# Fitting a nanobody to a DUF6950 protein

Let's begin with an arginine. It sits on a helix of our target, a DUF6950 domain-containing protein from Sphingomonadaceae, and meets the nanobody in two ways: against an aromatic ring and through a salt bridge.

Here is the target: MIARRPDWEVRLSAYLAERFDAIVFEWGASDCALYTADAVLAMTDADIAARFRGKYSTAAGSAKALRKYGAGTLKDTFDTLLPPKPVGYARRGDVVMHDGAVGICIGADALFMRLPEAGPGLERIPRPDWSHAWSVG

And here is the starting nanobody: QWQLVESGGGLVQAGGSLRLSCTASGFTVSKYVIGWYRQTAGNEREWVAFIWPSGSISYADSVKGRFTISRDNAKNTVYLQMNSLKPEDTAVYYCATFVVGRGKGTDYWGQGTPVTVSS

Modelled complex:
Amino acid sequence: MIARRPDWEVRLSAYLAERFDAIVFEWGASDCALYTADAVLAMTDADIAARFRGKYSTAAGSAKALRKYGAGTLKDTFDTLLPPKPVGYARRGDVVMHDGAVGICIGADALFMRLPEAGPGLERIPRPDWSHAWSVG
Amino acid sequence: QWQLVESGGGLVQAGGSLRLSCTASGFTVSKYVIGWYRQTAGNEREWVAFIWPSGSISYADSVKGRFTISRDNAKNTVYLQMNSLKPEDTAVYYCATFVVGRGKGTDYWGQGTPVTVSS
């Protein structure tokens, strides 16, 4: 069972602040899933994406990696990595889903990777738009 | 090789002041979140204050209004000015930074500087 560090709030805040305006989308390095997994790592010291690292570098490769090393889809794979919970119970630091992508709940909003064509940084997606949630710790 | 070194700790009477320094080598402090933690015997380290690359600052509730964190980029140093000290502030003080990415996290801590506040 994954547990949050005693100082998880500060570690998550530092991780997000360093990336808020600067993170660049890159399949296999800093895509929505790996950005999210690194946020979980910051809070917990556990790498939920360990088996996917180095396995893909394109959109098509990510889909193959989910089939080969995951549970087929991103949603079903996260169901095996973290405990699912109702969206309304998501708290700061939990993982949430919007339009098939994952991101990190920060309260009333969650922070998601921007689409590649939208430029660097994270964007806020409000809680009504989340489709699924998972507990981190 | 990244290193953080604290200094400025000591013995002070309640109501007094101390200034702690955290000098970095191997990296530029203005590019990372740098913070102060403190630890009392038998307890886990607790965060005290943080300064972000942007200059934004956060304080723990227990020190807000009494402690001030600041950064001198020319000296590659972060300071913690501690005023109106209480016996409850007695602890070993550490500065820290944390780097996370690509499935790896590394914590950098200084050696600690003891602070004792007598009543």

Numbering runs sequentially along each chain, without an antibody scheme. Our arginine is target R11, and its partners are F98 and D107 in the binder's CDR3 loop. That loop also reaches target Y15, R19, D38, L41 and A42, while binder framework residues Y37 and W47 meet target D7 and V10.

Every structure and binding change here is computed, and none is measured in the lab. We compare each design with the best so far, called the reference, beginning with the starting nanobody.

## F to Y at position 50

We start in CDR2 with F to Y at position 50, and predicted affinity is far lower. The phenylalanine rests against target V10, but with tyrosine the nanobody cannot be placed reliably. Perhaps the added hydroxyl finds neither room nor a partner there.

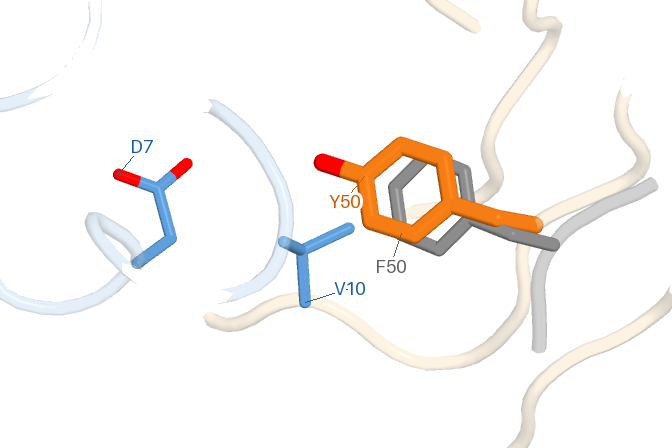
F to Y at position 50, with the old side chain gray, the new one orange, and target D7 and V10 blue. Each close-up shows one of several predicted models, with close polar atoms joined by dashes; the description keeps to bonds found in a majority of the models.

## D to Q at position 107

In CDR3, D to Q at position 107 lowers predicted affinity sharply. The aspartate forms salt bridges with target R5 and R11, whereas neutral glutamine yields no dependable complex. Those arginines probably need a negative charge opposite them.

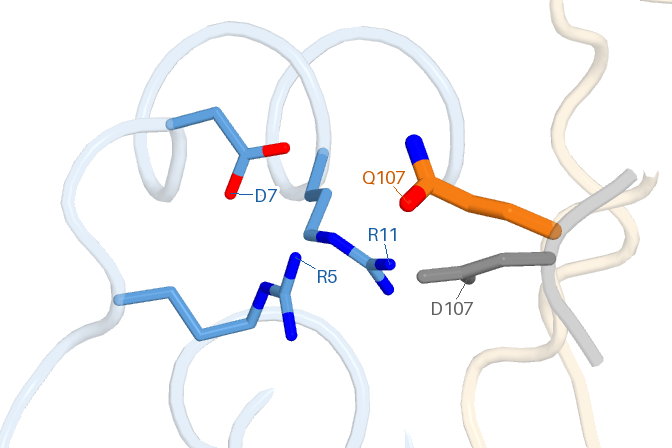
D to Q at position 107, with target R5, D7 and R11.

## V to N at position 33

With V to N at position 33, in CDR1, predicted affinity is much lower. Valine lies against target A14, and the variant's binding mode is uncertain. An alanine methyl group offers an amide no hydrogen bond, which may explain the loss.

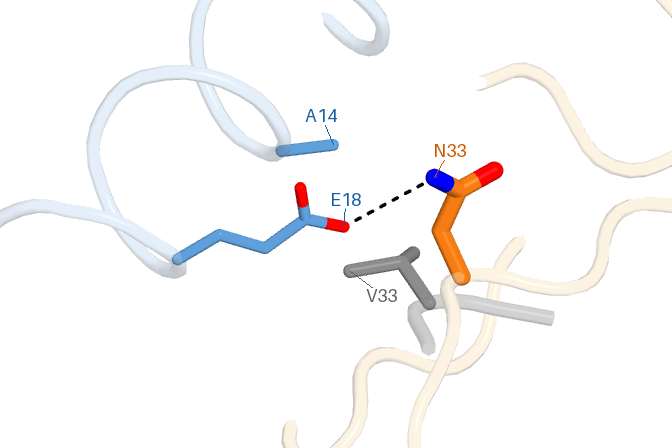
V to N at position 33, near target A14 and E18.

## F to T at position 98

Back in CDR3, F to T at position 98 gives far lower predicted affinity. The ring lies against target R11, and with threonine no convincing arrangement emerges. A short, polar side chain presumably cannot cover the arginine as a broad ring does.

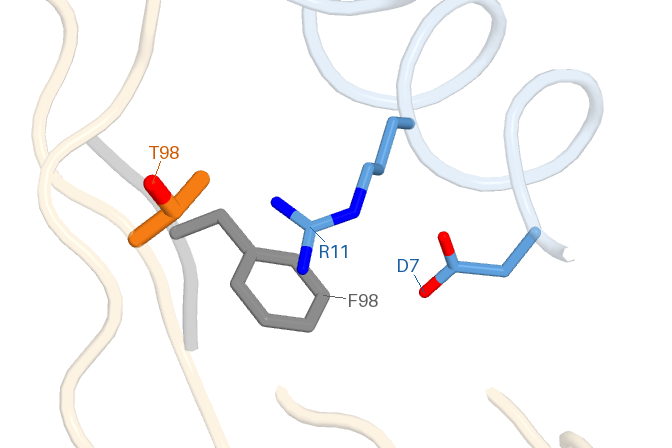
F to T at position 98, laid onto the reference pose beside target D7 and R11.

## V to A at position 100

Now take V to A at position 100: predicted affinity drops steeply. This CDR3 valine nestles among target Y15, D38, L41 and A42, while its backbone hydrogen-bonds to target R19. The variant has no reliable placement, possibly because alanine gives up packing and offers nothing polar in exchange.

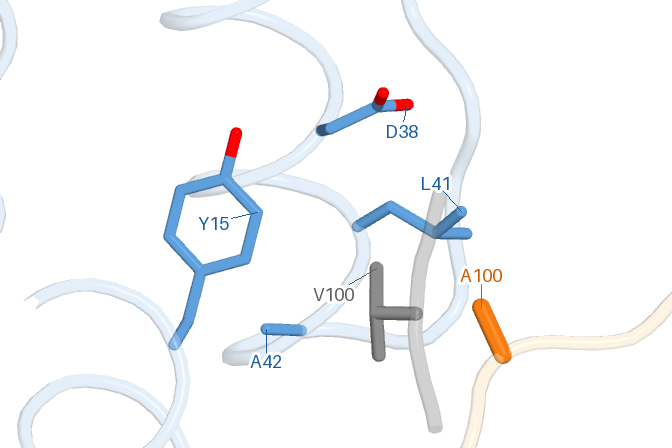
V to A at position 100, overlaid on the reference pose with target Y15, D38, L41 and A42.

## G to H at position 103

Further along CDR3, G to H at position 103 leaves predicted affinity much lower. The glycine backbone hydrogen-bonds to target D38, and with histidine the complex becomes uncertain. A side chain may crowd that close approach.

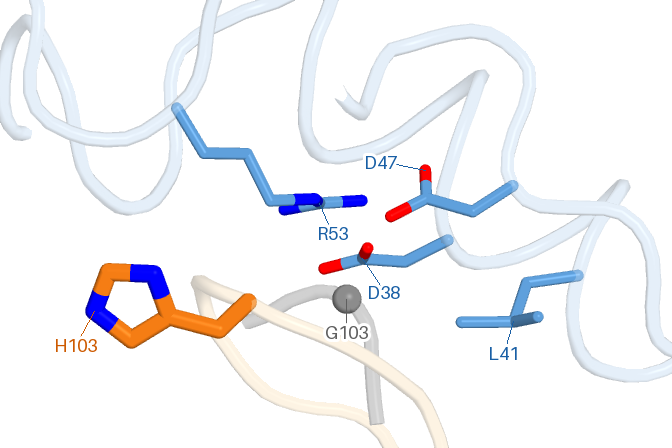
G to H at position 103, with target D38, L41, D47 and R53.

## G to S at position 103

A smaller substitution, G to S at position 103, also gives far lower predicted affinity. We again lose any trustworthy picture of the bond to target D38. Since even serine is costly, the loop may need a backbone shape that favors glycine.

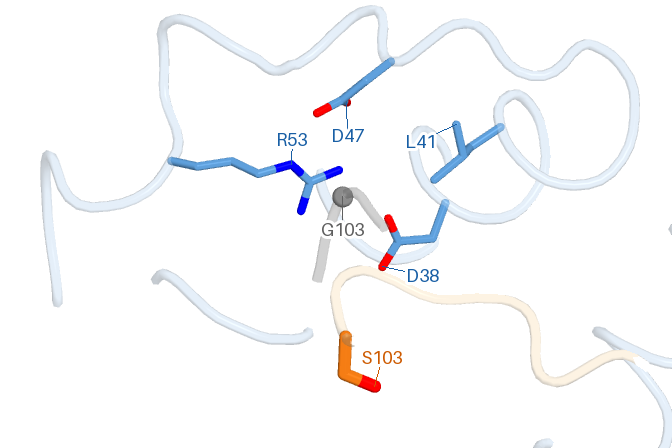
G to S at position 103, placed on the reference pose near target D38 and L41.

## V to A at position 100, G to T at 101, R to G at 102

This design combines V to A at position 100, G to T at 101 and R to G at 102, and predicted affinity is much lower. In the reference, binder V100 supplies packing, G101 grazes target R19 and D38, and binder R102 bonds to D38 through its backbone. The variant has no credible placement. Alanine is already damaging alone, so we cannot judge the other substitutions.

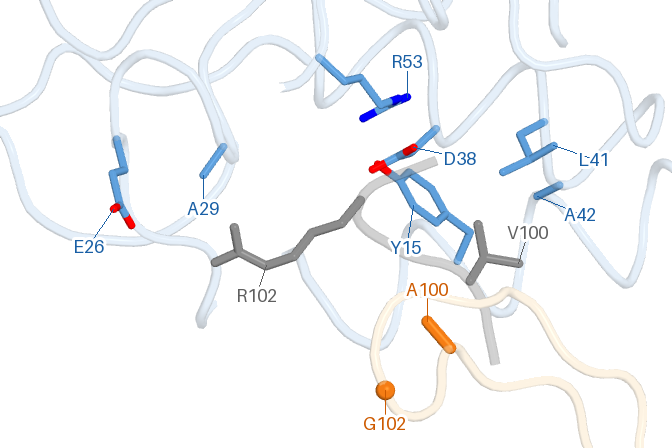
V to A at position 100 and R to G at 102, on the reference pose with target Y15, E26, D38 and L41.

## G to S at position 105

With G to S at position 105, predicted affinity is higher. This CDR3 glycine only brushes target L41, whereas serine settles against it. The added contact plausibly accounts for the gain, and this design becomes the reference.

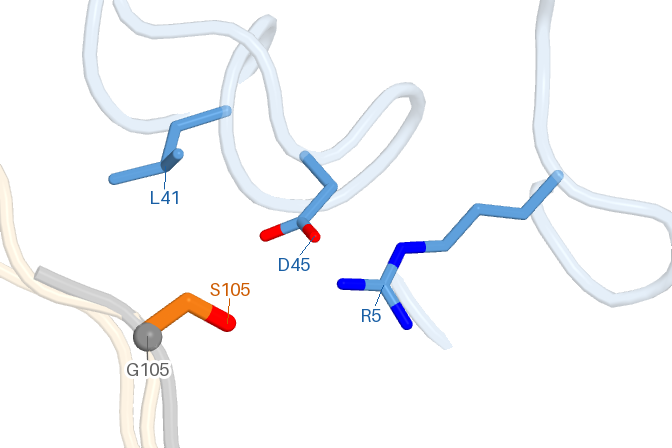
G to S at position 105, with target R5, L41 and D45.

## F to S at position 50, W to T at 52, V to S at 100

Next come F to S at position 50, W to T at 52 and V to S at 100, which together raise predicted affinity. In the reference, the CDR2 rings lie against target V10, S13 and A17; their replacements only skim V10 and S13. Binder S100 keeps the backbone bond to target R19 but loses valine's packing. Elsewhere, binder P53 now rests on target A17, and binder S105 loses its packing against target L41.

These contacts, mostly losses, do not readily explain the gain, and no single substitution can take the credit. All three join S105 in the new reference.

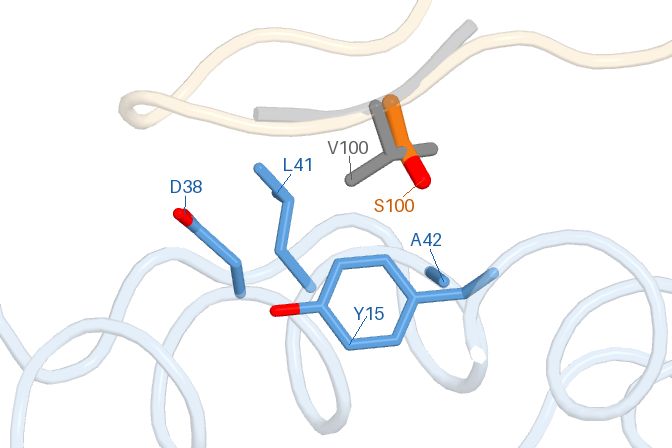
V to S at position 100, with target Y15, D38, L41 and A42.

## F to L at position 98

For F to L at position 98, predicted affinity is far lower. Without the ring against target R11, the nanobody's placement is again unresolved. Leucine is hydrophobic too, so a flat aromatic face seems to be what matters.

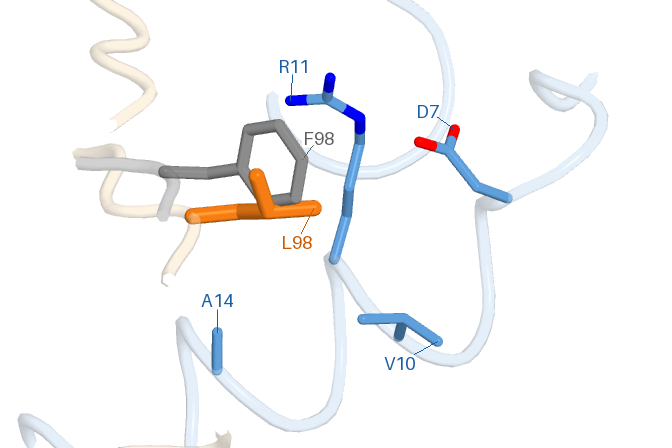
F to L at position 98, with target D7, V10, R11 and A14.

## G to E at position 101

The substitution G to E at position 101 sends predicted affinity much lower. Both residues make only glancing contact with target R19 and D38. Binder Y32, S100 and R102 even gain packing on target E18, Y15 and A29, respectively, so the contacts leave this result unexplained.

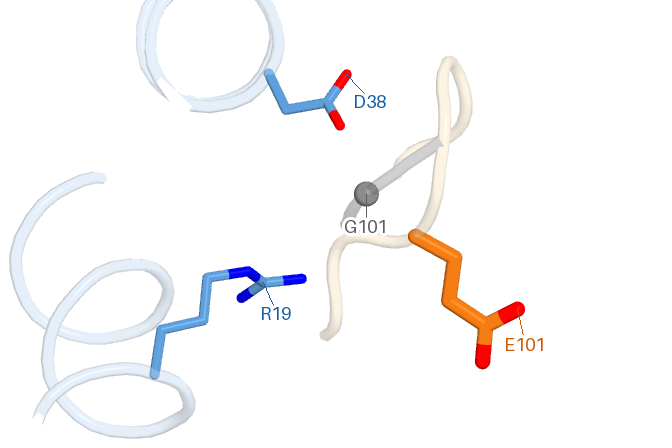
G to E at position 101, beside target R19 and D38.

## F to R at position 98

With F to R at position 98, predicted affinity falls a long way. A positive charge replaces the ring beside target R11, and no reliable complex results. Repulsion may contribute, but what threonine, leucine and arginine share is the missing ring.

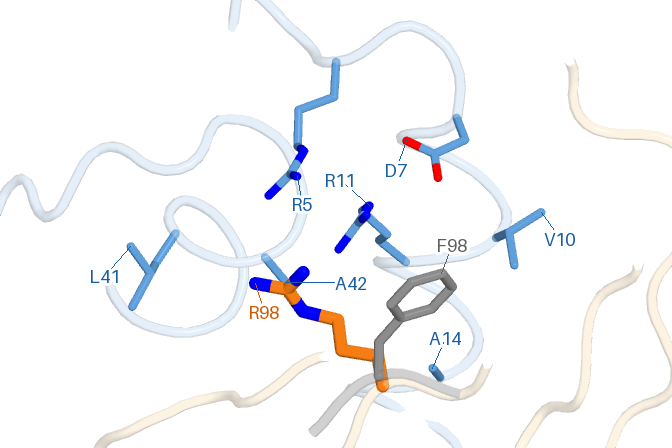
F to R at position 98, superimposed on the reference pose near target R5, D7 and R11.

## G to N at position 101

Try G to N at position 101, and predicted affinity is far lower. Like glycine, asparagine scarcely reaches target R19 and D38, so the contacts offer no reason. With charged and neutral replacements both costly, we might infer that the loop needs glycine's backbone freedom.

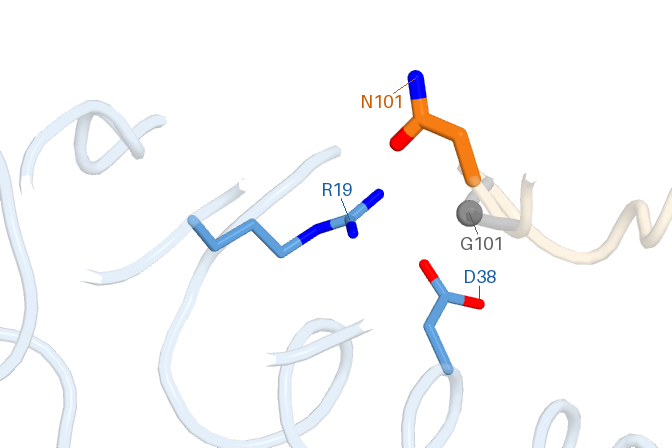
G to N at position 101, beside target R19 and D38.

## S to T at position 100

For S to T at position 100, predicted affinity comes out higher. Threonine keeps the backbone bond to target R19 and adds packing against target Y15, L41 and A42. Branched like valine, it probably refills this hydrophobic spot while retaining a hydroxyl. We carry it forward in the reference.

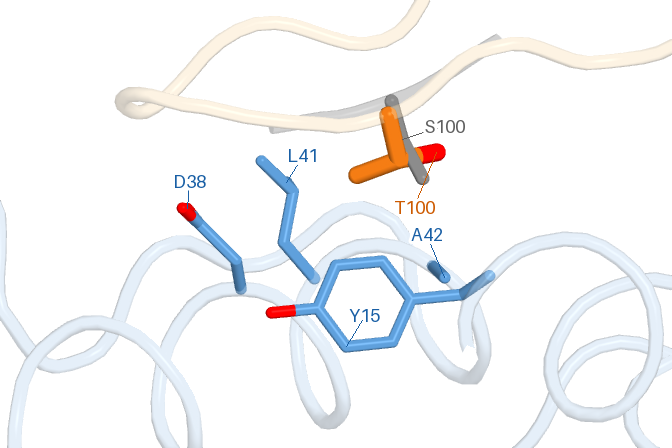
S to T at position 100, with target Y15, D38, L41 and A42.

## G to Q at position 103

With G to Q at position 103, predicted affinity is far lower. Glycine's backbone bonds to target D38, while the glutamine variant has no dependable position on the target. As with histidine and serine, a side chain here probably disturbs the loop's fit.

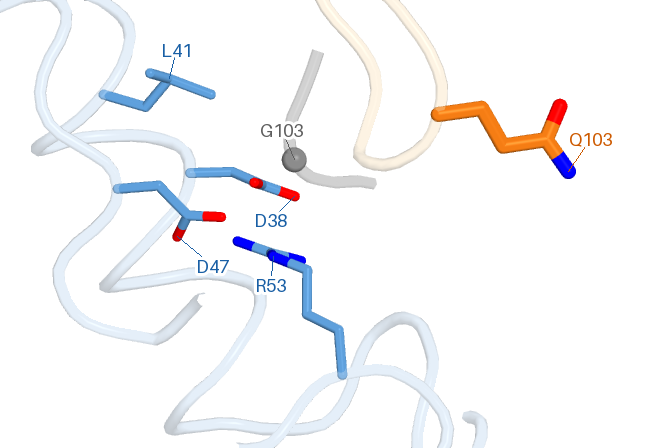
G to Q at position 103, laid onto the reference pose with target D38, L41, D47 and R53.

## T to M at position 100, R to W at 102, K to F at 104

Combine T to M at position 100, R to W at 102 and K to F at 104, and predicted affinity is much lower. In the reference, binder T100 sits against target Y15, L41 and A42. Binder R102 has a salt bridge to target E26 alongside its backbone bond to D38, and binder K104 grazes target L41. The variant cannot be placed with confidence. Added bulk or lost charge could be responsible, but we cannot separate them.

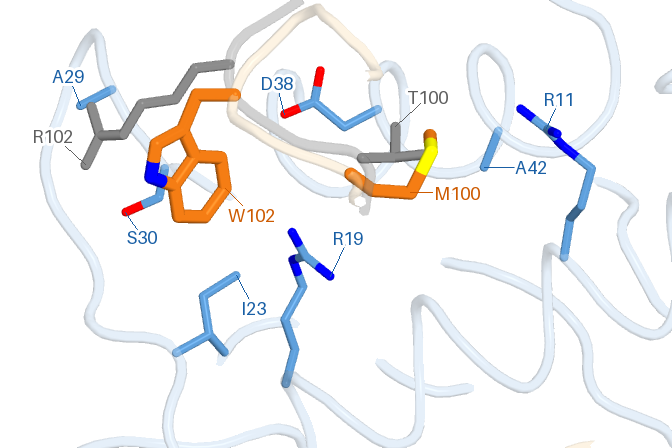
T to M at position 100 and R to W at 102, with target R19, A29, D38 and A42.

## The design and its target

That brings us to the best design of the series: QWQLVESGGGLVQAGGSLRLSCTASGFTVSKYVIGWYRQTAGNEREWVASITPSGSISYADSVKGRFTISRDNAKNTVYLQMNSLKPEDTAVYYCATFVTGRGKSTDYWGQGTPVTVSS

It carries F to S at position 50, W to T at 52, V to T at 100 and G to S at 105. Its predicted affinity is far higher than the starting nanobody's, and its interface is modelled with confidence.

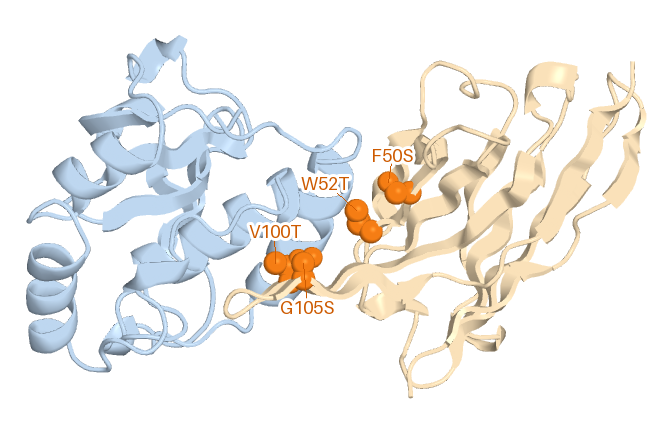
The whole final complex, target pale blue and binder pale orange, with side chains that differ from the start as orange spheres.

So what does this target want from a binder? At target R11, the predictions favor an aromatic ring from binder position 98 and a negative charge from 107. They favor a small hydrophobic side chain at binder position 33, against target A14. Binder Y37 and W47 keep their contacts with target D7 and V10, though neither is varied here.

At binder position 100, threonine does best in the final setting, fitting against target Y15, L41 and A42. Glycine is favored at binder positions 101 and 103, beside target D38. Between them, binder R102 pairs with target E26, although no design tests it alone. Small polar residues at binder positions 50 and 52 are favored only as part of a combination, and serine at 105 helps when introduced, though its packing does not persist.

Finally, the predictions argue against losing the ring at binder position 98, neutralizing 107, or adding side chains at 101 and 103, and against asparagine at 33, tyrosine at 50 and alanine at 100.